# Side-chain preferences of a minibinder against a Bacteroidota nucleotidyl transferase domain protein

The target is a polymerase nucleotidyl transferase domain-containing protein from Bacteroidota.

Target sequence: MKIKDSIHAKLIDFTTLCKLYNVKNLYAFGSSTTDHFDEDLSDIDLLIEIDENDPLERGEKLLAIWDKLEEFFQIKVDLLTQSSLKNPILRKNIDATKILIYDGKRQKVSL

Starting minibinder sequence: MKEEYIKAIKEFGVKMSGNEDFREKLDEHAEILEEVDSLSSDAPEEYLNVANKVIKLVVDFRLNEKDREALKEFLAFRRKLIREVAELRRLQ

Predicted starting complex, target first:
């Protein structure tokens, strides 16, 4: 899984980024979790939960970390939240196939 | 400032492919801005309050690449508002 290799090459940087933005959970899903991922043709699909109760601060953190994740991976990122998943069939599919990348309770990468 | 900000909101809304609900919310915010008294000393803070409402909304919608490009322009205008409001508060 190519995103795993990218994270582990700069593990401290990635962990620090997630801590800075109060990431509660970060998941990968879709083609980015497969061996068929093509960096030139595909976005990295991520699902993020940010541990911030103030909706303005939560929105600001979402937008800022989105830029930082694209900078980190050097690949376009499609970044979703649970509340952005309006389609229940899509939500069920993502929940069944998502892979935890970062565990905010442990403040550690989970890959 | 006012007209640039309204333009940025509307252009962001036009670029929201298939996100009619988000576009509708953006149009409502543009209408609120039309009612702000631009001669009031509170106007820059009122513009910033509307911009902040837009930021609160982004977490609830799936944004594509076009949406993000429009959002970058919007965020640039919001940074101008933040600086302007901060400057006015220093004079108080």
């Amino acid at each position: 899984m190519k995103i795993k290799d990218s994270i582990h090459a700069k593990l401290i940087d990635f962990t620090t980024l997630c801590k800075l933005y109060n990431v509660k959970n970060l998941y990968a899903f879709g083609s980015s979790t497969t061996d068929h991922f093509d960096e030139d043709l595909s976005d990295i699909d991520l699902l993020i939960e940010i541990d911030e109760n103030d909706p303005l601060e939560r929105g600001e953190k979402l937008l800022a970390i989105w830029d930082k994740l694209e900078e980190f991976f050097q690949i376009k990122v499609d970044l979703l939240t649970q509340s952005s998943l309006k389609n229940p069939i899509l939500r069920k599919n993502i929940d069944a196939t998502k892979i935890l990348i970062y565990d905010g309770k442990r403040q550690k990468v989970s890959l | 400032m006012k007209e640039e900000y309204i333009k940025a909101i509307k252009e962001f809304g036009v670029k929201m492919s298939g996100n009619e609900d988000f576009r509708e919310k953006l149009d409502e915010h543009a209408e609120i801005l039309e009612e702000v008294d631009s001669l009031s000393s509170d106007a820059p803070e009122e513009y910033l309050n509307v911009a902040n409402k837009v930021i609160k909304l982004v977490v609830d919608f799936r944004l594509n690449e076009k949406d993000r490009e429009a959002l970058k322009e919007f965020l640039a205008f919001r940074r101008k508002l933040i600086r302007e409001v901060a400057e006015l508060r220093r004079l108080q």

All structures and binding effects described here are computed, and none has been measured.

## Helices 3 and 4

The first variant carries the binder replacement Lys56→Glu, and against the starting sequence it wins on predicted affinity by a wide margin. Position 56 lies in helix 3, where lysine and glutamate alike rest against the target's Pro55 and Leu56. The reversed charge may suit the surroundings better, but the unchanged contacts do not explain the gain. This variant becomes the parent sequence, the best design so far and the basis for further replacements.

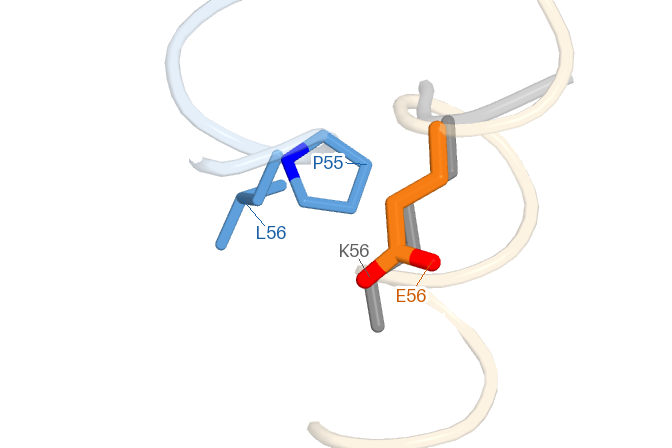
Lys56→Glu beside target Pro55 and Leu56, with the old side chain in gray, the new one in orange and the target's residues in blue. Only one of the repeated predictions is pictured each time, with dashes for its possible hydrogen bonds; the text goes by what most predictions agree on, which may be fewer bonds.

The Arg79→Asp variant is expected to bind on a par with the parent sequence. Neither side chain at this helix 4 position keeps a steady contact with the target, which probably explains why a charge reversal matters so little in this background. Arg79 is retained.

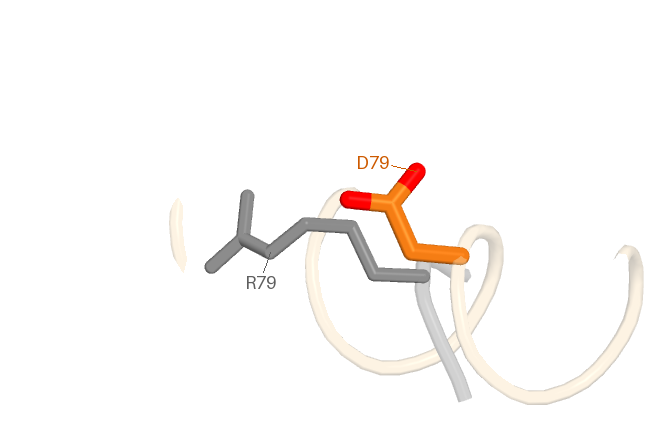
Arg79→Asp, with no target residue near enough to be drawn.

In the variant combining Ile55→Leu and Arg68→Ile, the modelled association is far weaker than in the parent sequence. Binder Ile55, in helix 3, had lain against target Leu56, Gly59 and Glu60, while binder Arg68, in helix 4, had leaned on target Trp66 and formed salt bridges with Asp67 and Glu70. The variant cannot be placed on the target with confidence. Losing the salt bridges is a plausible cause, although the two replacements cannot be judged separately, and neither is kept.

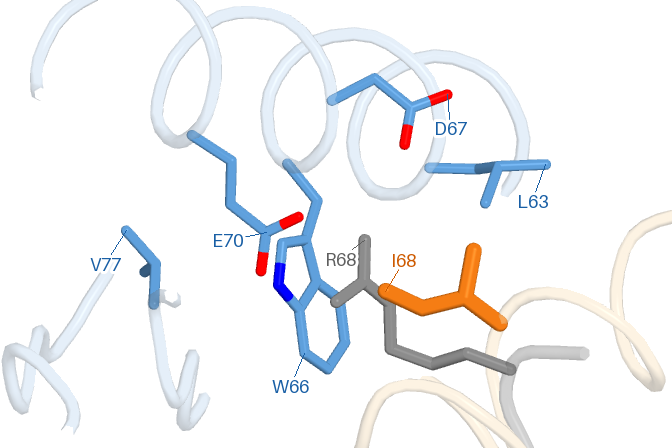
Arg68→Ile with target Leu63, Trp66, Asp67, Glu70 and Val77.

With Leu71→Ile in place, the target is predicted to be engaged less well than by the parent sequence. The leucine, in helix 4, only grazes target Leu63, whereas the isoleucine sits firmly against it, so lost contact is not the explanation. Isoleucine branches next to the backbone and may be harder to accommodate in this helix. Leu71 stays.

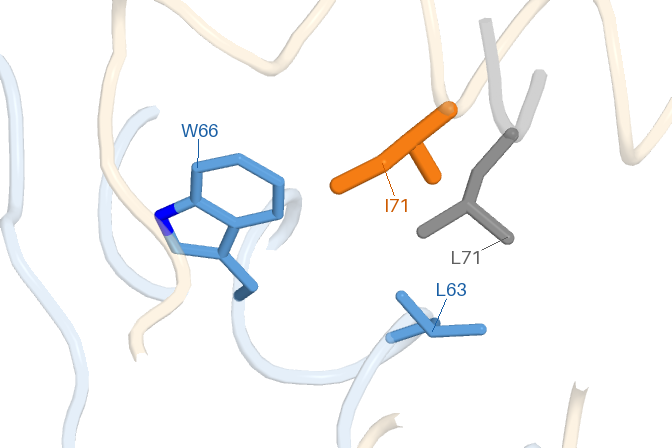
Leu71→Ile near target Leu63 and Trp66.

Computed binding after Lys72→Glu deteriorates sharply. In the parent sequence this helix 4 lysine forms a salt bridge with target Asp67, and the glutamate puts a negative charge close to the same carboxylate. Turning an attraction into a repulsion is the likely reason for the loss, and the replacement is discarded.

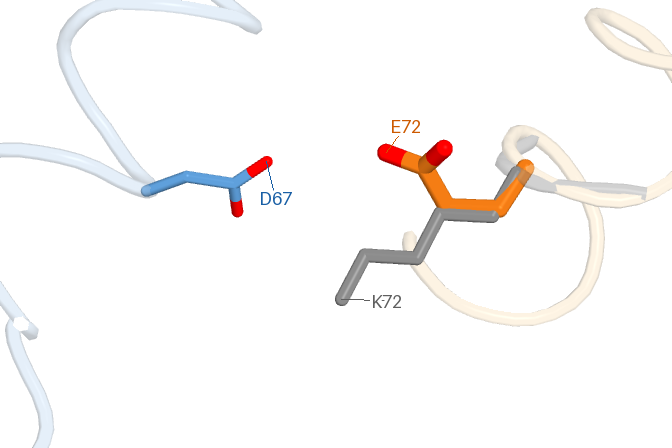
Lys72→Glu beside target Asp67.

## The loop between helices 3 and 4, and the helical scaffold

Against the parent sequence, the binder's Leu63→Phe variant comes out ahead on predicted affinity. This position is in the loop leading into helix 4, and both side chains lie against target Trp66. An aromatic ring offers the indole a broader, flatter surface than leucine does, which may account for the improvement. Binder Arg62 also gains a contact with target Ser84. Phe63 joins Glu56 in the parent sequence.

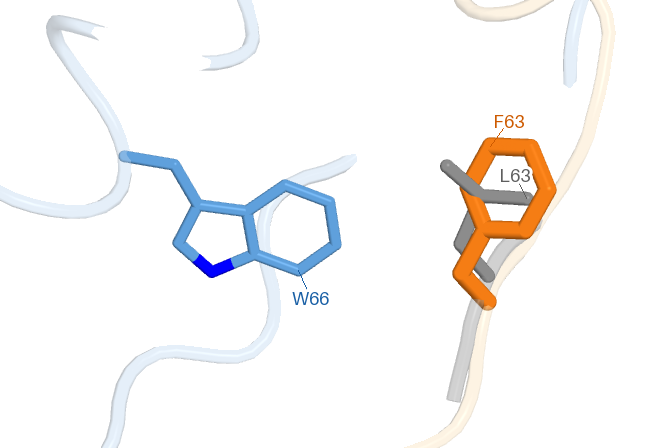
Binder Leu63→Phe beside target Trp66.

The Lys2→Arg variant is predicted to bind about as well as the parent sequence. The replacement conserves a positive charge in helix 1, where neither residue has any lasting contact with the target. It is not carried forward.

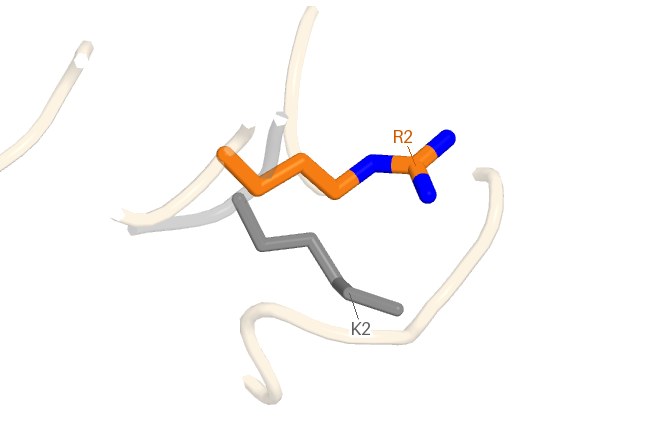
Lys2→Arg, with no target residue close enough to appear.

In the Arg78→Phe variant, the computed hold on the target is much weaker than in the parent sequence. The helix 4 arginine had formed a salt bridge with target Glu60, and the phenylalanine finds no stable partner. The binder also shifts: its Asn52 leaves target Leu56, and its Ile55 exchanges target Gly59 and Glu60 for Pro55. New contacts of binder Leu71 with target Leu63 and of binder Leu75 with target Leu56 apparently do not compensate. The salt bridge may help to set the binder's position, and Arg78 is kept.

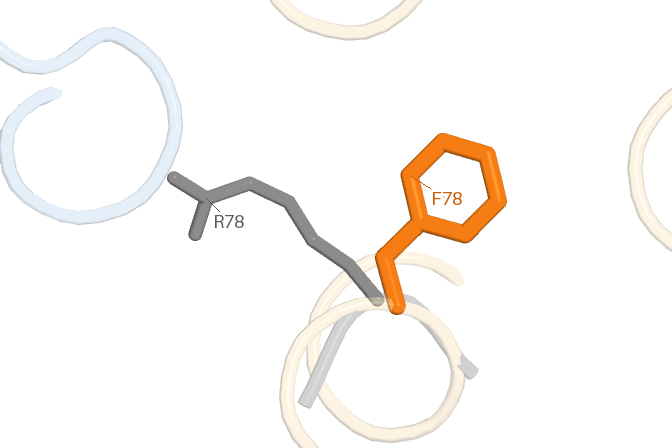
Arg78→Phe, with the old binder laid onto the new pose and no target residue near enough to be drawn.

With Glu56→Tyr and Asp60→Gln both in place, the modelled engagement of the target is far poorer than with the parent sequence. Binder Glu56 had rested on target Pro55 and Leu56, and the loop residue Asp60 had made a hydrogen bond to target Ser83 and a backbone hydrogen bond to Lys86. No reliable arrangement of the complex emerges for the variant. The pair removes two negative charges and adds a bulky ring, but either replacement could be responsible, and both are dropped.

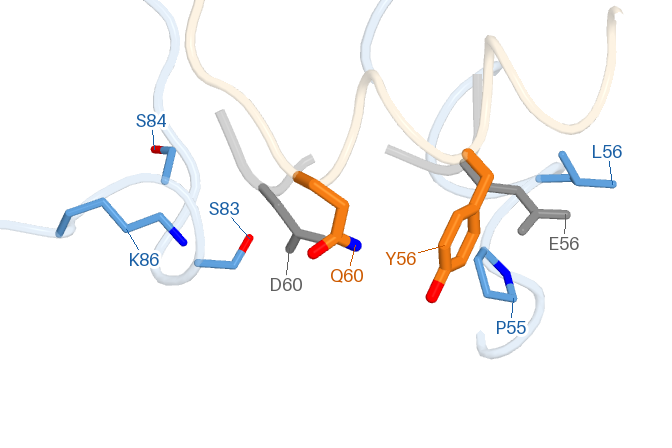
Asp60→Gln and Glu56→Tyr with target Pro55, Leu56, Ser83, Ser84 and Lys86.

Predicted binding after Arg78→Leu falls far below that of the parent sequence. The leucine reaches target Leu56 but cannot replace the salt bridge to Glu60, and the binder again moves. Its Asn52 and Ile55 lose target Leu56, and Ile55 also loses Gly59. Meanwhile binder Asp60 gains a salt bridge with target Arg58 and a contact with Ser83, and binder Arg68 meets target Leu63. Since an aromatic and an aliphatic residue fare alike, the missing charge is the likelier cause, and Arg78 remains.

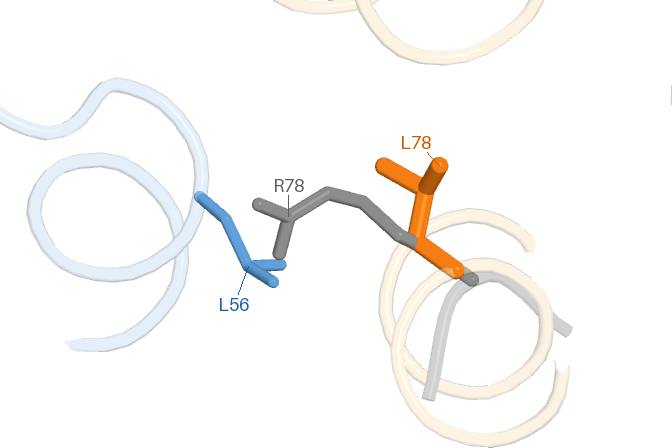
Arg78→Leu beside target Leu56, with the old binder laid onto the new pose.

Against the parent sequence, the Asn52→Val variant loses heavily on predicted affinity. Both residues touch target Leu56 from helix 3, but the contacts around them change. Binder Ile55 parts from target Gly59 and Glu60, and binder Glu56 from target Leu56. Binder Val59 gains target Pro55, while binder Asp60 pairs with target Arg58 and settles against Ser83. These exchanges do not clearly explain the loss, although a small polar residue may suit position 52 better than a hydrophobic one. Asn52 is retained.

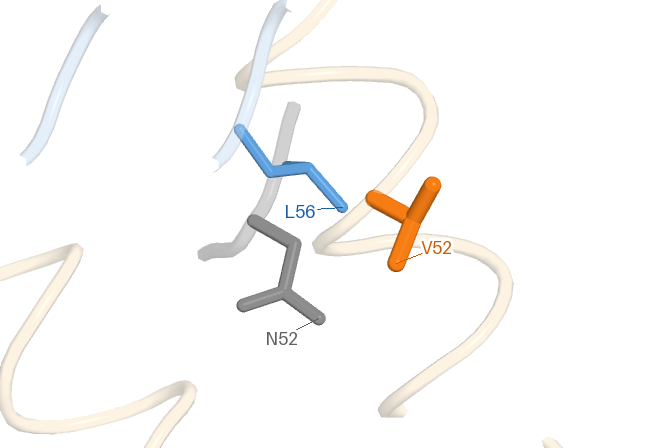
Asn52→Val beside target Leu56.

## The rim near target Ser84

The Phe61→Ile variant is expected to match the parent sequence in binding, more or less. Either side chain at this loop position only brushes target Ser84, so the ring seems to contribute little. Elsewhere, binder Arg78 gains packing against target Glu60, and binder Lys72 loses its salt bridge with target Asp67. The parent sequence is unchanged.

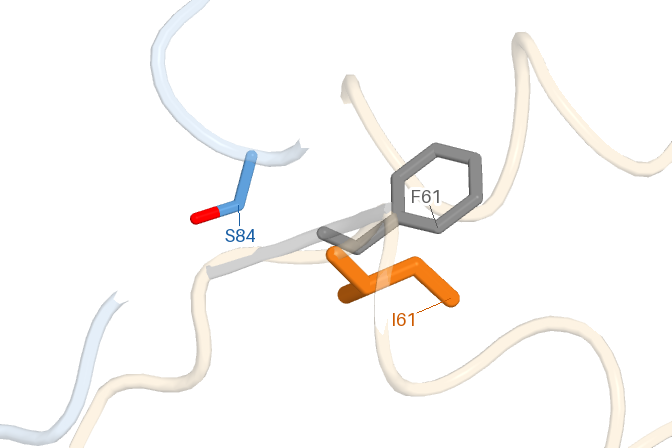
Phe61→Ile near target Ser84.

In the variant carrying Phe61→Met and Arg90→Gly, the predicted association is stronger than in the parent sequence. Met61 lightly touches target Thr81 and Ser84, while position 90, near the binder's C terminus, has no steady contact before or after. Binder Val59 gains target Pro55, and binder Asp60 gains a salt bridge with target Arg58 and packing against Ser83. Binder Ile55 gives up target Gly59 and Glu60, and binder Glu56 gives up target Leu56. The same exchanges accompanied the unfavorable Asn52→Val, so they cannot by themselves explain the gain. Neither replacement can be credited alone, and both enter the parent sequence.

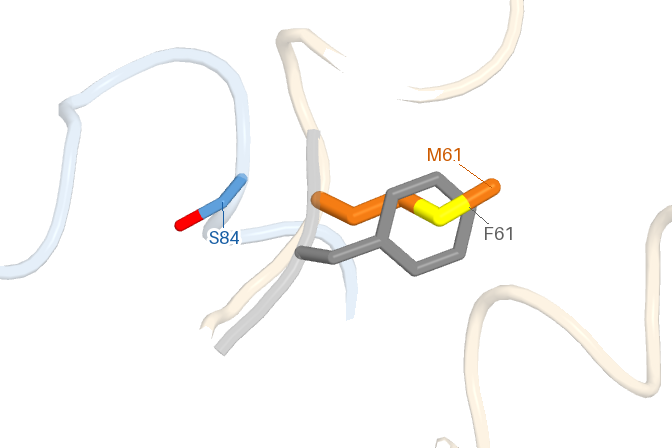
Phe61→Met near target Ser84.

## Along the target helix from Pro55 to Glu70

With Arg79→Asn in place, the target is predicted to be held far less well than by the new parent sequence. Binder Arg79 now forms the salt bridge with target Glu60, which the shorter, neutral asparagine scarcely reaches. Binder Arg78 takes over the bridge but loses its contact with target Leu56. Arg79 had no steady partner when aspartate was tolerated there, which suggests that its value depends on the rest of the sequence. The arginine stays.

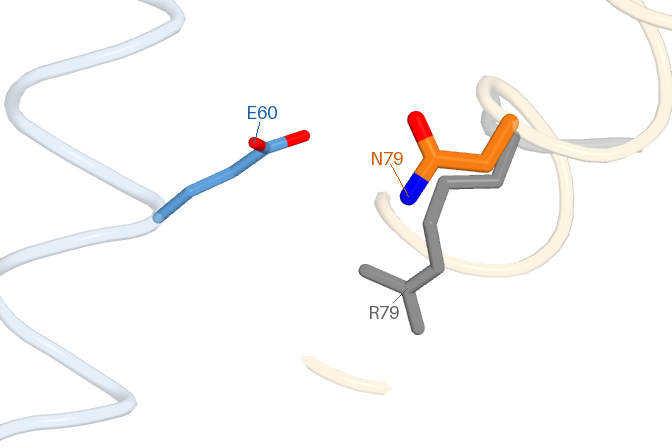
Arg79→Asn beside target Glu60.

Modelled binding after Arg68→Leu deteriorates greatly. The arginine had lain along target Trp66 while pairing with Asp67 and Glu70, and without it the binder has no well-defined placement. Leucine could supply a nonpolar surface for the tryptophan but offers nothing to the carboxylates. This single replacement suggests that losing Arg68 could also have been enough to undermine the earlier variant containing Arg68→Ile. It is not kept.

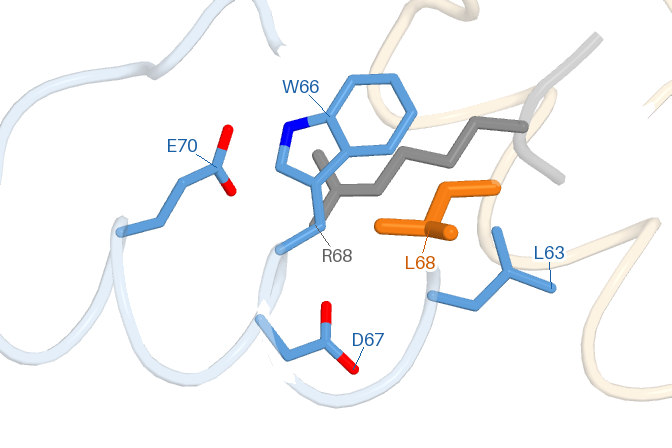
Arg68→Leu with target Leu63, Trp66, Asp67 and Glu70.

Against the parent sequence, the Asn52→Trp variant falls far behind on computed affinity. The tryptophan keeps the contact with target Leu56 and adds Pro55, but binder Leu75 comes away from target Leu63. The large ring may disturb the seating of helix 4 and, like valine, it lacks the small polar amide that this position appears to prefer. Asn52 is again retained.

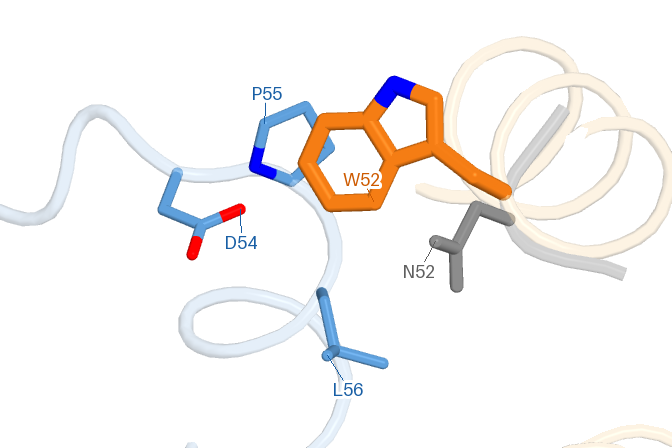
Asn52→Trp with target Asp54, Pro55 and Leu56.

The Phe63→Leu variant, which restores the binder's starting residue, is expected to bind much more weakly than the parent sequence. Phenylalanine here spans target Leu62 and Trp66, whereas leucine reaches only Trp66. Binder Val59 gains a contact with target Gly59, and binder Asp60 a hydrogen bond between its backbone and that of target Ser84, apparently without making up the difference. The exchange thus favors the aromatic ring in both directions, and Phe63 stays.

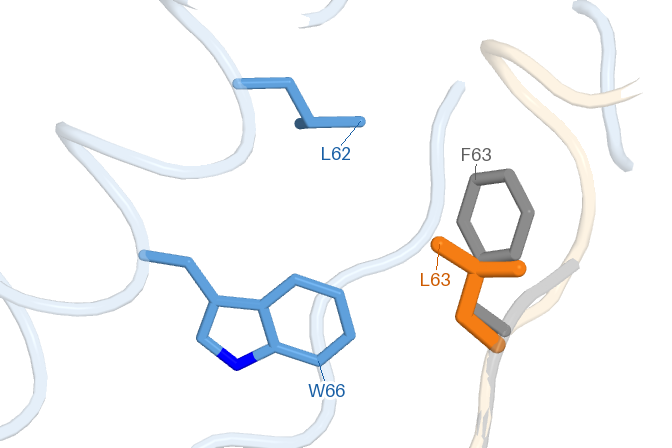
Binder Phe63→Leu with target Leu62 and Trp66.

In the variant pairing Phe63→Arg with Arg68→Glu, the predicted association is far weaker than in the parent sequence. Both original residues had touched target Trp66, with Phe63 also reaching Leu62 and Arg68 bridging to Asp67 and Glu70. The variant yields no trustworthy model of the complex. A charge on the hydrophobic patch and a carboxylate facing two acidic residues are both likely to be unfavorable, but their shares cannot be separated. Neither is adopted.

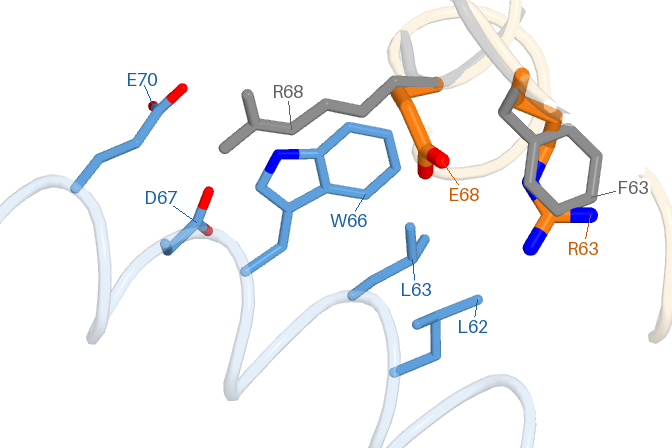
Phe63→Arg and Arg68→Glu, with the variant laid onto the earlier design's pose beside target Leu62, Leu63, Trp66, Asp67 and Glu70.

## The interface as a whole

The best design overall carries Lys56→Glu, Phe61→Met, Leu63→Phe and Arg90→Gly. Its interface is modelled with confidence, and it is predicted to bind far better than the starting sequence.

Final sequence: MKEEYIKAIKEFGVKMSGNEDFREKLDEHAEILEEVDSLSSDAPEEYLNVANKVIELVVDMRFNEKDREALKEFLAFRRKLIREVAELRGLQ

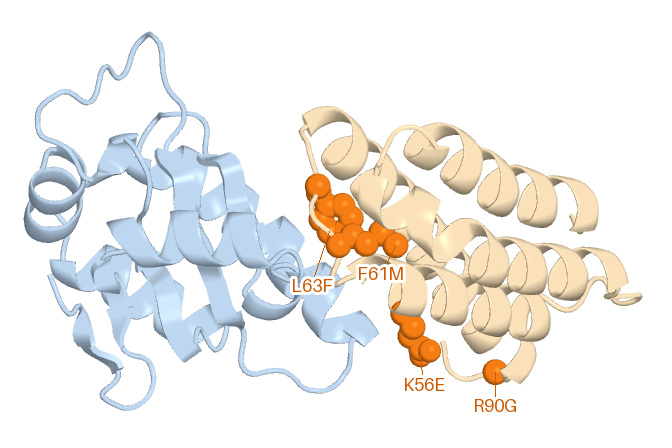
The whole final complex, with the target in pale blue, the binder in pale orange and the side chains that differ from the start as orange spheres.

The predictions favor a binder that meets the target's acidic helix with positive charges from helix 4: Arg68 opposite target Asp67 and Glu70, Lys72 opposite Asp67, and arginines at both 78 and 79, either of which can pair with Glu60. They also favor an aromatic residue at binder position 63, covering target Leu62 and Trp66. Between these sites, binder Leu71 and Leu75 lie against target Leu63, with leucine preferred to isoleucine at 71.

Near target Pro55 and Leu56, the favored binder has a small polar Asn52 and glutamate rather than lysine at 56, alongside the nonpolar Ile55 and Val59. Its Asp60 meets target Arg58 and Ser83, although that residue's contribution is not isolated. Positions 2 and 61 appear more tolerant. The changes to avoid, according to the predictions, are hydrophobic residues at binder positions 52, 68 and 78, a negative charge facing target Asp67, and the removal of an arginine that is paired with target Glu60.